A nanobody against a ubiquitin-like domain from Bursaphelenchus

The target is a ubiquitin-like domain-containing protein from the nematode Bursaphelenchus.

Target sequence: MKLLTPESLWNQQEHLEPTVKVPLYLRLPTDDIIRFSLFENQTIRPIYDVMTHQGLSLLDHKLLLQNPHCELEISRSTANMTLYELNIRPNEVIHVIRC

Starting nanobody, the first reference, numbered sequentially along the chain: QVQLVESGGGLVQPGGSLRLSCVASGFTSSIAIMNWFRQAPGKEREFVAGVFTGGNSTYYADSVKGRFTVSRDDAKNTVYLQMNSLKPEDTGVYYCKREDLRTGETLWGQGTQVTVSS

Predicted starting complex, target first:
């Protein structure tokens, strides 16, 4: 997976005052769908919070992203990545898969 | 009957503090994002802060970071906005907004007035 570059690039994007809300979907292993609308400069931590609230072990799962298509490890550091940093596009479906 | 009711607004001097409440009732789903927005006279409604009701994820507008804290009491279906070090530019009507994560439905409260003036 080719992730966003070092913090210098990330800081440049914050300077642009991103206010765009991005609709996205989380597909759980049960095929249930959770609908999010997050700001582009917001981290994906709410996704991890929803997984925990739904009784999913963060240690036993990972996320499948589409752009680029890759598996994202669930960790403290990835919880702090933003939608912009992960290139999450409007209406993207992110899958929760078992490890 | 679903509704959101804000309270706790008022008149305060610069540097003062206020705590706003948003009580949610009639909802059957526990997974939502609760947001605070504000609207100054002659301006558009702007995002202030948000919290996921099932976790600890919060998000703040840059203009309020370090001064405002959003929190919740799930037993009372209430979200709070603790506003410290208030400035005249914080003056406006503060609205609570609920976004249901399962249905995508949104609802606004009626708002509570905050005035910061010496």

Every structure and every effect on binding described here was computed, not measured.

The first mutant carries the edit tyrosine 59 to asparagine. Tyr59 sits in CDR2 of the binder, where it packs against Phe39 and Gln42 in a loop of the target and hydrogen-bonds to the target's Asn41. Per the model, the edit probably impairs recognition of the target. No reliable placement emerges for Asn59, so its contacts cannot be read. The likely reason is that asparagine is polar but has no aromatic ring to cover Phe39. The reference keeps Tyr59.

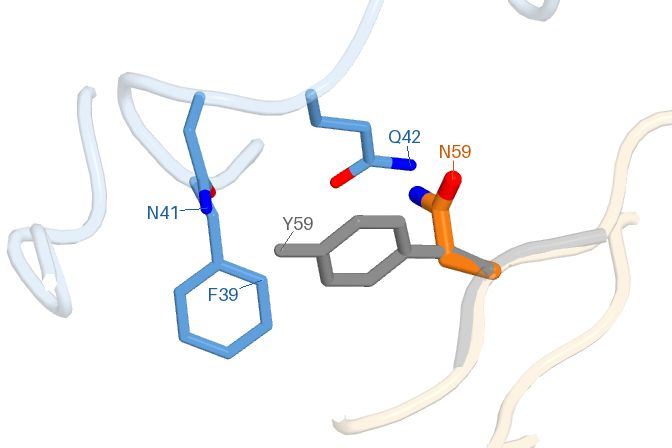
Tyrosine 59 to asparagine, laid onto the earlier design's pose, with the old side chain in gray, the new one in orange and the target's Phe39, Asn41 and Gln42 in blue. Throughout, dashed lines are the polar contacts of just the one model drawn; the text goes by what most predictions agree on, which may be fewer bonds.

The second mutant changes the same residue, tyrosine 59 to serine. The starting contacts are the same: Phe39, Gln42 and the hydrogen bond to Asn41. Versus the reference, the serine mutant is probably the weaker binder. The model again finds no trustworthy position for the new residue. Serine keeps a hydroxyl but is far smaller than tyrosine and has no ring, which probably leaves Phe39 poorly covered. Tyr59 stays.

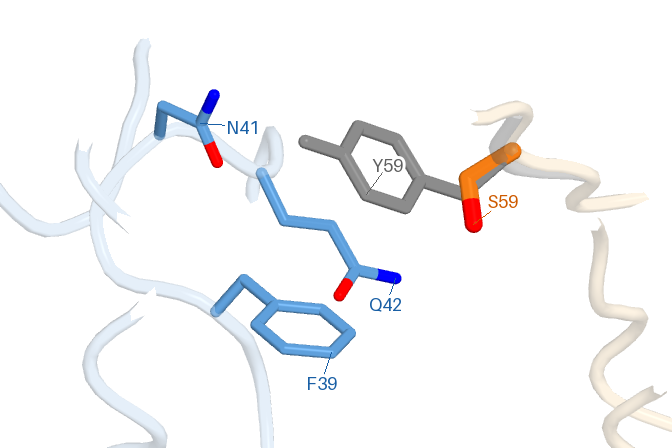
Tyrosine 59 to serine, laid onto the earlier design's pose, near the target's Phe39, Asn41 and Gln42.

The next edit is isoleucine 31 to serine, in CDR1. Ile31 packs against His53, which lies in a helix of the target. Introduced into the reference, the edit produces a predicted loss in binding to the target. The contacts of Ser31 are not resolved. A plausible reason is that serine, small and polar, gives up the greasy surface that isoleucine offers. Ile31 is retained.

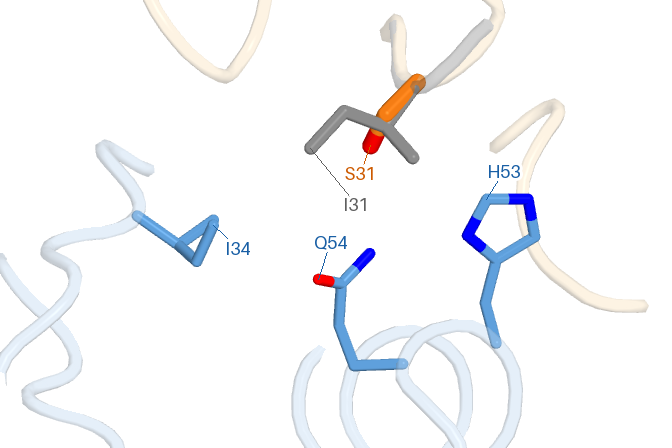
Isoleucine 31 to serine, laid onto the earlier design's pose, near the target's Ile34, His53 and Gln54.

Another mutant at this position has isoleucine 31 to leucine, starting from the same contact with His53. If you make this edit in this binder, predicted binding to the target goes up. Leu31 packs against both Val50 and His53 of the target helix. The binder also shifts slightly in its modelled pose: its Phe52 now touches His53, while its Arg102 no longer packs against the target's Ile34. Leucine is as greasy as isoleucine but differently branched, which may let it reach Val50 as well. The mutant becomes the reference, and leucine 31 is carried forward.

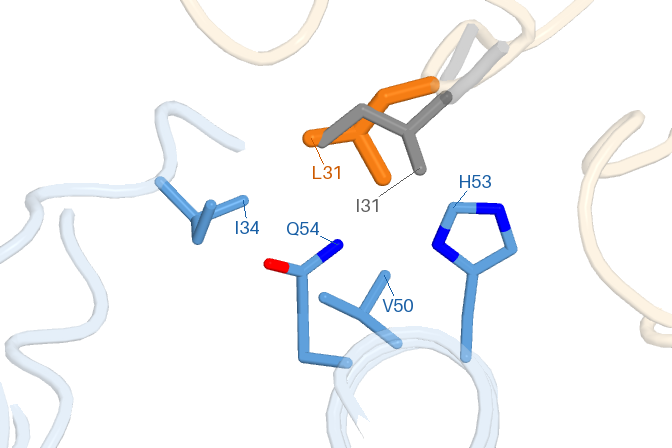
Isoleucine 31 to leucine, near the target's Ile34, Val50, His53 and Gln54.

In the new reference, tyrosine 59 is edited to phenylalanine. Tyr59 still packs against Phe39 and Gln42 and hydrogen-bonds to Asn41. The predicted change in binding is a large decrease. No dependable contacts can be listed for Phe59. Phenylalanine keeps the ring and lacks only the hydroxyl, so losing the hydrogen bond to Asn41 is the likely cost. Tyr59 stays.

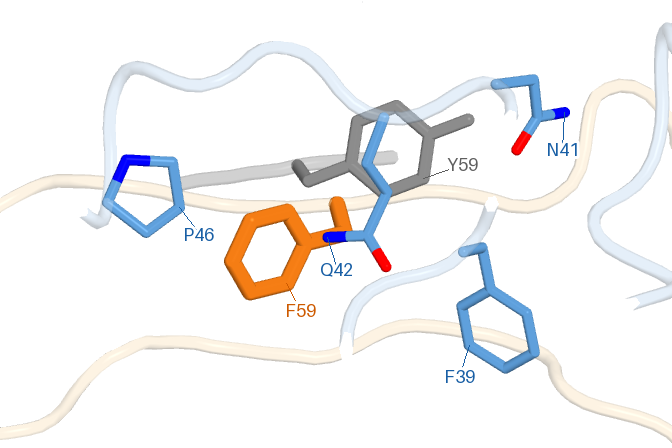
Tyrosine 59 to phenylalanine, near the target's Phe39, Asn41, Gln42 and Pro46.

The next mutant has glycine 54 to aspartate, in CDR2. Gly54 has no side chain to speak of and only comes near His53. The predicted grip of the mutant on the target loosens greatly. The model does not settle on a position for Asp54. Aspartate adds both bulk and a negative charge, and the target's own negative Asp49 is nearby; either could be to blame. Gly54 stays.

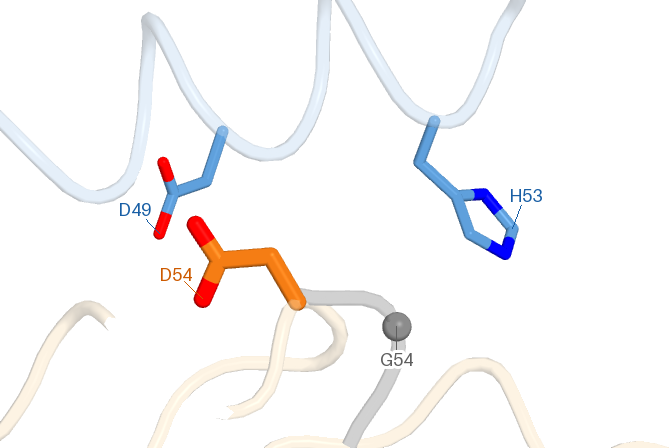
Glycine 54 to aspartate, laid onto the earlier design's pose, near the target's Asp49 and His53.

Leucine 101 to phenylalanine is an edit in CDR3. Leu101 packs against Ile34 in a strand of the target, and its backbone hydrogen-bonds to the backbone of Arg35 beside it. Per the model, the edit probably impairs recognition of the target severely. Where Phe101 would rest is left uncertain. The likeliest problem is size, since phenylalanine is greasy too but bulkier than leucine. Leu101 stays.

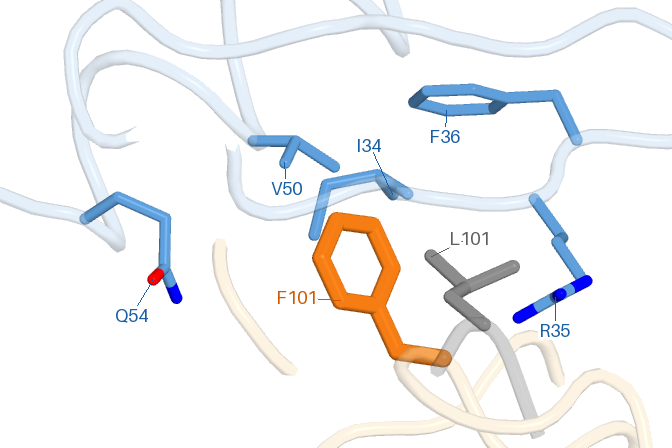
Leucine 101 to phenylalanine, laid onto the earlier design's pose, near the target's Ile34, Arg35, Phe36, Val50 and Gln54.

The next edit is serine 57 to lysine, in CDR2. Ser57 packs against Pro46 and, through its backbone, hydrogen-bonds to Asp49, both in the target's helices. Versus the reference, the lysine mutant is probably much the weaker binder. Its contacts at this position cannot be assigned. Opposite charges would draw lysine towards Asp49, so charge with that residue does not explain the loss; the much longer side chain may simply fit badly. Ser57 stays.

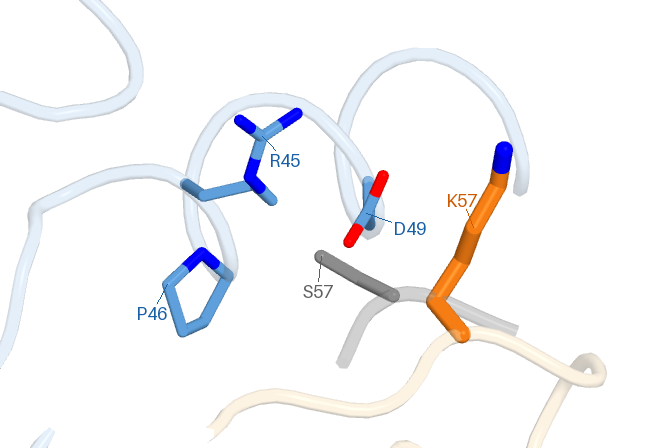
Serine 57 to lysine, near the target's Arg45, Pro46 and Asp49.

At position 31, now leucine, the edit is leucine 31 to glycine. Leu31 packs against Val50 and His53. Introduced into the reference, the edit produces a large predicted loss in binding to the target. Gly31 has no well-defined place in the model. Glycine removes the greasy side chain altogether, which probably leaves Val50 and His53 without a partner here. Leu31 stays.

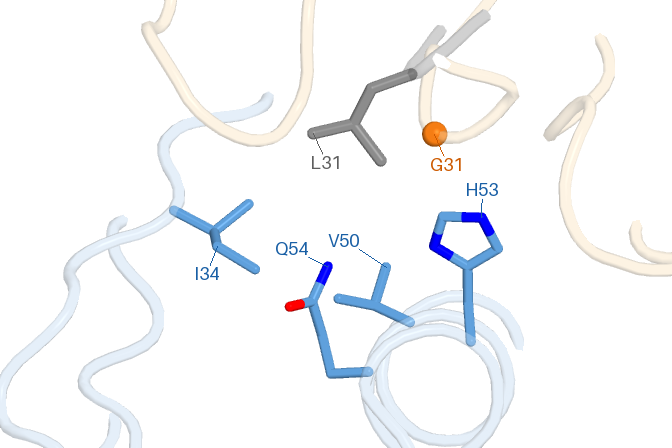
Leucine 31 to glycine, near the target's Ile34, Val50, His53 and Gln54.

Next door in CDR1, the edit is serine 30 to arginine. Ser30 hydrogen-bonds to His53. If you make this edit in this binder, predicted binding to the target goes down sharply. The model offers no firm contacts for Arg30. Arginine can also form hydrogen bonds, so its much greater size, or its positive charge, is the likelier difficulty. Ser30 stays.

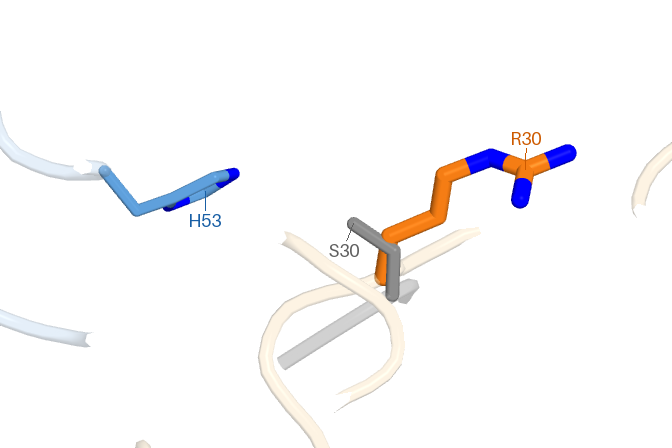
Serine 30 to arginine, near the target's His53.

The next mutant has phenylalanine 52 to leucine, in CDR2. Phe52 packs against Asp49, Val50 and His53 on the target helix. The predicted change in binding is a large increase. Leu52 still packs against Asp49 and Val50 but lets go of His53. With a shift in pose, the binder's Leu31 gains Ile34 and its Leu101 gains Phe36, while Ser30 loses its hydrogen bond to His53. The smaller leucine probably lets the neighbouring greasy residues settle closer to the target. This mutant becomes the reference, now carrying leucine at both 31 and 52.

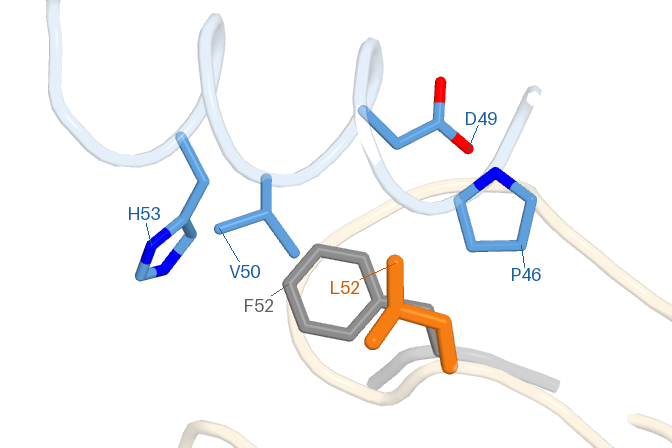
Phenylalanine 52 to leucine, near the target's Pro46, Asp49, Val50 and His53.

In this reference, tyrosine 59 to phenylalanine is tried once more. Tyr59 has the same contacts as before: Phe39, Gln42 and the hydrogen bond to Asn41. The predicted grip of the mutant on the target loosens. This time the contacts are visible: Phe59 packs against Gln42 and Pro46, and those with Phe39 and Asn41 are gone. The missing hydroxyl again offers the simplest explanation. Tyr59 stays.

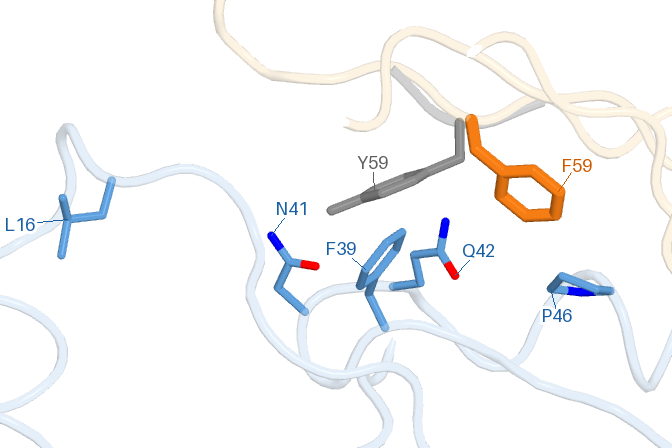
Tyrosine 59 to phenylalanine in the updated reference, near the target's Leu16, Phe39, Asn41, Gln42 and Pro46.

Glycine 54 to aspartate also returns in the new reference. Gly54 lies close to Asp49 and His53 without making a firm contact. Per the model, the edit probably impairs recognition of the target, and by a wide margin. Asp54 cannot be placed with confidence. As before, added bulk and repulsion from Asp49 are both reasonable suspects, and the result does not separate them. Gly54 stays.

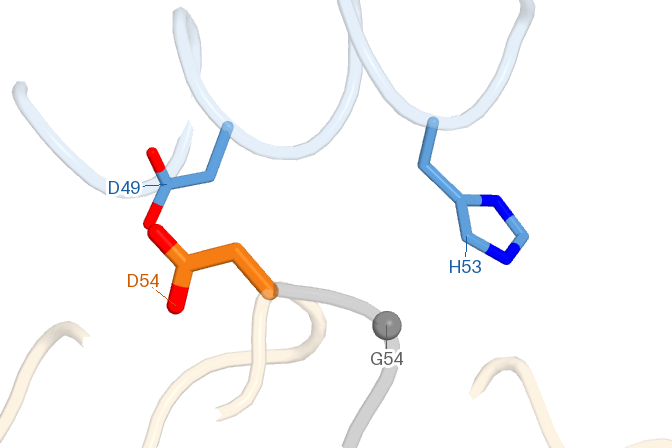
Glycine 54 to aspartate in the updated reference, laid onto the earlier design's pose, near the target's Asp49 and His53.

Two residues along, the edit is asparagine 56 to aspartate. The backbone of Asn56 hydrogen-bonds to Asp49. Versus the reference, the aspartate mutant is probably an equally good binder. The backbone hydrogen bond persists, although two negative side chains, the binder's Asp56 and the target's Asp49, now lie close together. Because the bond comes from the backbone, it probably depends little on which side chain is present. With no predicted gain, the reference keeps Asn56.

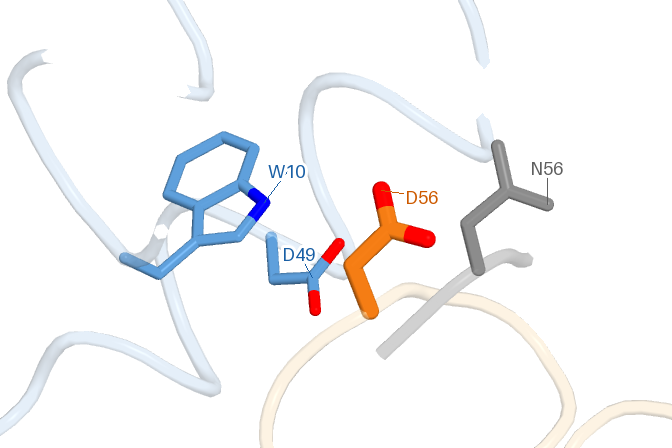
Asparagine 56 to aspartate, near the target's Trp10 and Asp49.

The next edit is leucine 31 to lysine. Leu31 now packs against Ile34, Val50 and His53. Introduced into the reference, the edit produces a large predicted loss in binding to the target. No clear pose is available for Lys31. Lysine is long enough to reach but carries a charge, which probably suits greasy Ile34 and Val50 poorly. Leu31 stays.

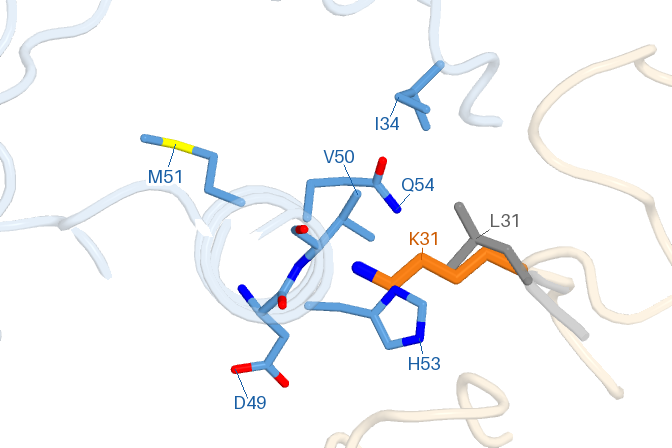
Leucine 31 to lysine, laid onto the earlier design's pose, near the target's Ile34, Asp49, Val50, Met51, His53 and Gln54.

At position 52, the edit is leucine 52 to valine. Leu52 packs against Asp49 and Val50. If you make this edit in this binder, predicted binding to the target goes down steeply. Val52 touches Pro46 instead. Elsewhere, the binder's Ser57 picks up a contact with Arg45, but its Asn35 loses a hydrogen bond to Lys21. Valine is just as greasy but shorter, so it probably cannot fill the space by Val50. Leu52 stays.

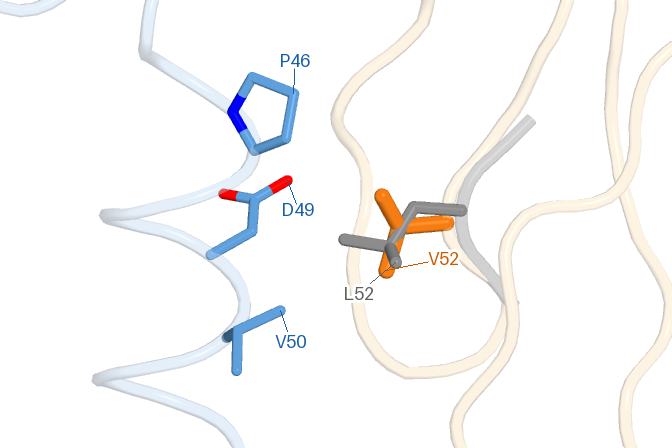
Leucine 52 to valine, near the target's Pro46, Asp49 and Val50.

In CDR3, the next edit is aspartate 100 to serine. Asp100 sits near Arg35 of the target without a firm contact. The predicted change in binding is a decrease. Ser100 has the same loose proximity to Arg35, so the contacts do not explain the result. Losing a negative charge in the neighbourhood of a positive one is a possible cause, no more. Asp100 stays.

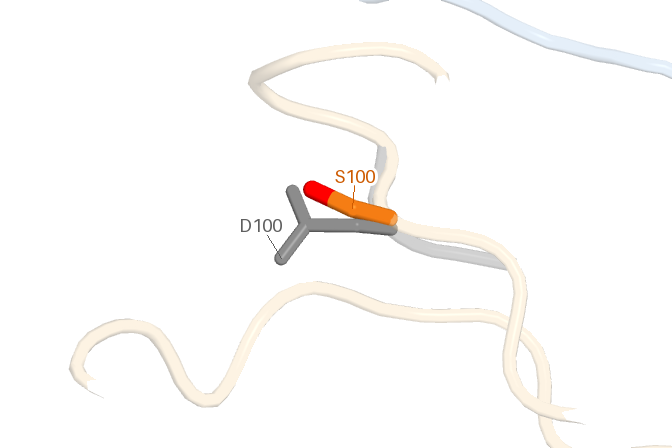
Aspartate 100 to serine, with no target residue close enough to be drawn.

The next mutant has leucine 31 to phenylalanine. Leu31 packs against Ile34, Val50 and His53. The predicted grip of the mutant on the target loosens greatly. Phe31 keeps all three contacts and adds Gln54, yet the pose shifts, and the backbone hydrogen bonds from the binder's Asn56 and Ser57 to Asp49 disappear, though Ser57 now packs against that residue. The bulkier ring probably gains its extra contact at the expense of CDR2. Leu31 stays.

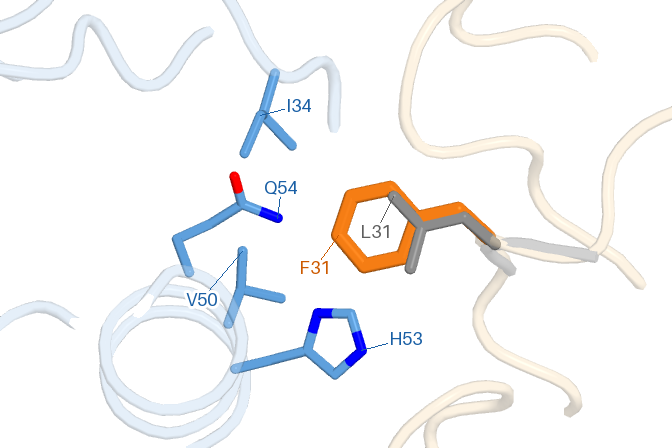
Leucine 31 to phenylalanine, with the old binder laid onto the new pose, near the target's Ile34, Val50, His53 and Gln54.

The best design is therefore the starting nanobody with two edits, isoleucine 31 to leucine and phenylalanine 52 to leucine. It is predicted to bind far better than the start, and its modelled interface is held with moderate confidence.

Final sequence: QVQLVESGGGLVQPGGSLRLSCVASGFTSSLAIMNWFRQAPGKEREFVAGVLTGGNSTYYADSVKGRFTVSRDDAKNTVYLQMNSLKPEDTGVYYCKREDLRTGETLWGQGTQVTVSS

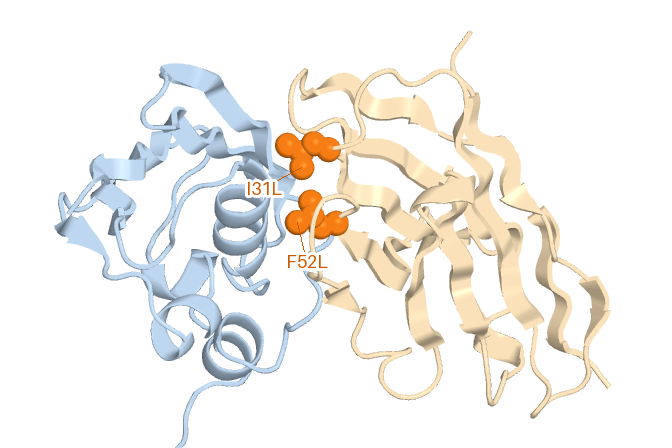
The whole final complex, with the target in pale blue, the binder in pale orange and the side chains that differ from the start as orange spheres.

For this target, the predictions favor a binder that meets the greasy patch around Ile34, Val50 and His53 with side chains of middling size. Position 31 wants leucine: isoleucine is predicted to be weaker, and serine, glycine, lysine and phenylalanine all lose. Position 52 also favors leucine, with phenylalanine apparently too large and valine too short. At position 101, leucine serves Ile34 and Phe36, and phenylalanine is unfavorable.

Facing Phe39, Asn41 and Gln42, position 59 wants tyrosine, with both its ring and its hydroxyl; asparagine, serine and phenylalanine each fall short. Near Asp49, the backbones of residues 56 and 57 supply hydrogen bonds. Position 56 tolerates aspartate, but position 57 favors small serine over lysine. Position 54 is best left as glycine rather than aspartate, and position 30 as serine rather than arginine. Aspartate 100 is also worth keeping, for reasons that remain unclear. Glu99 forms a salt bridge with the target's Lys21, and Phe47 packs against Phe39; both look useful, but neither was varied.

The main things to avoid are bulk or charge forced into the tight parts of CDR1 and CDR2, and new contacts bought by disturbing the hydrogen bonds to Asp49.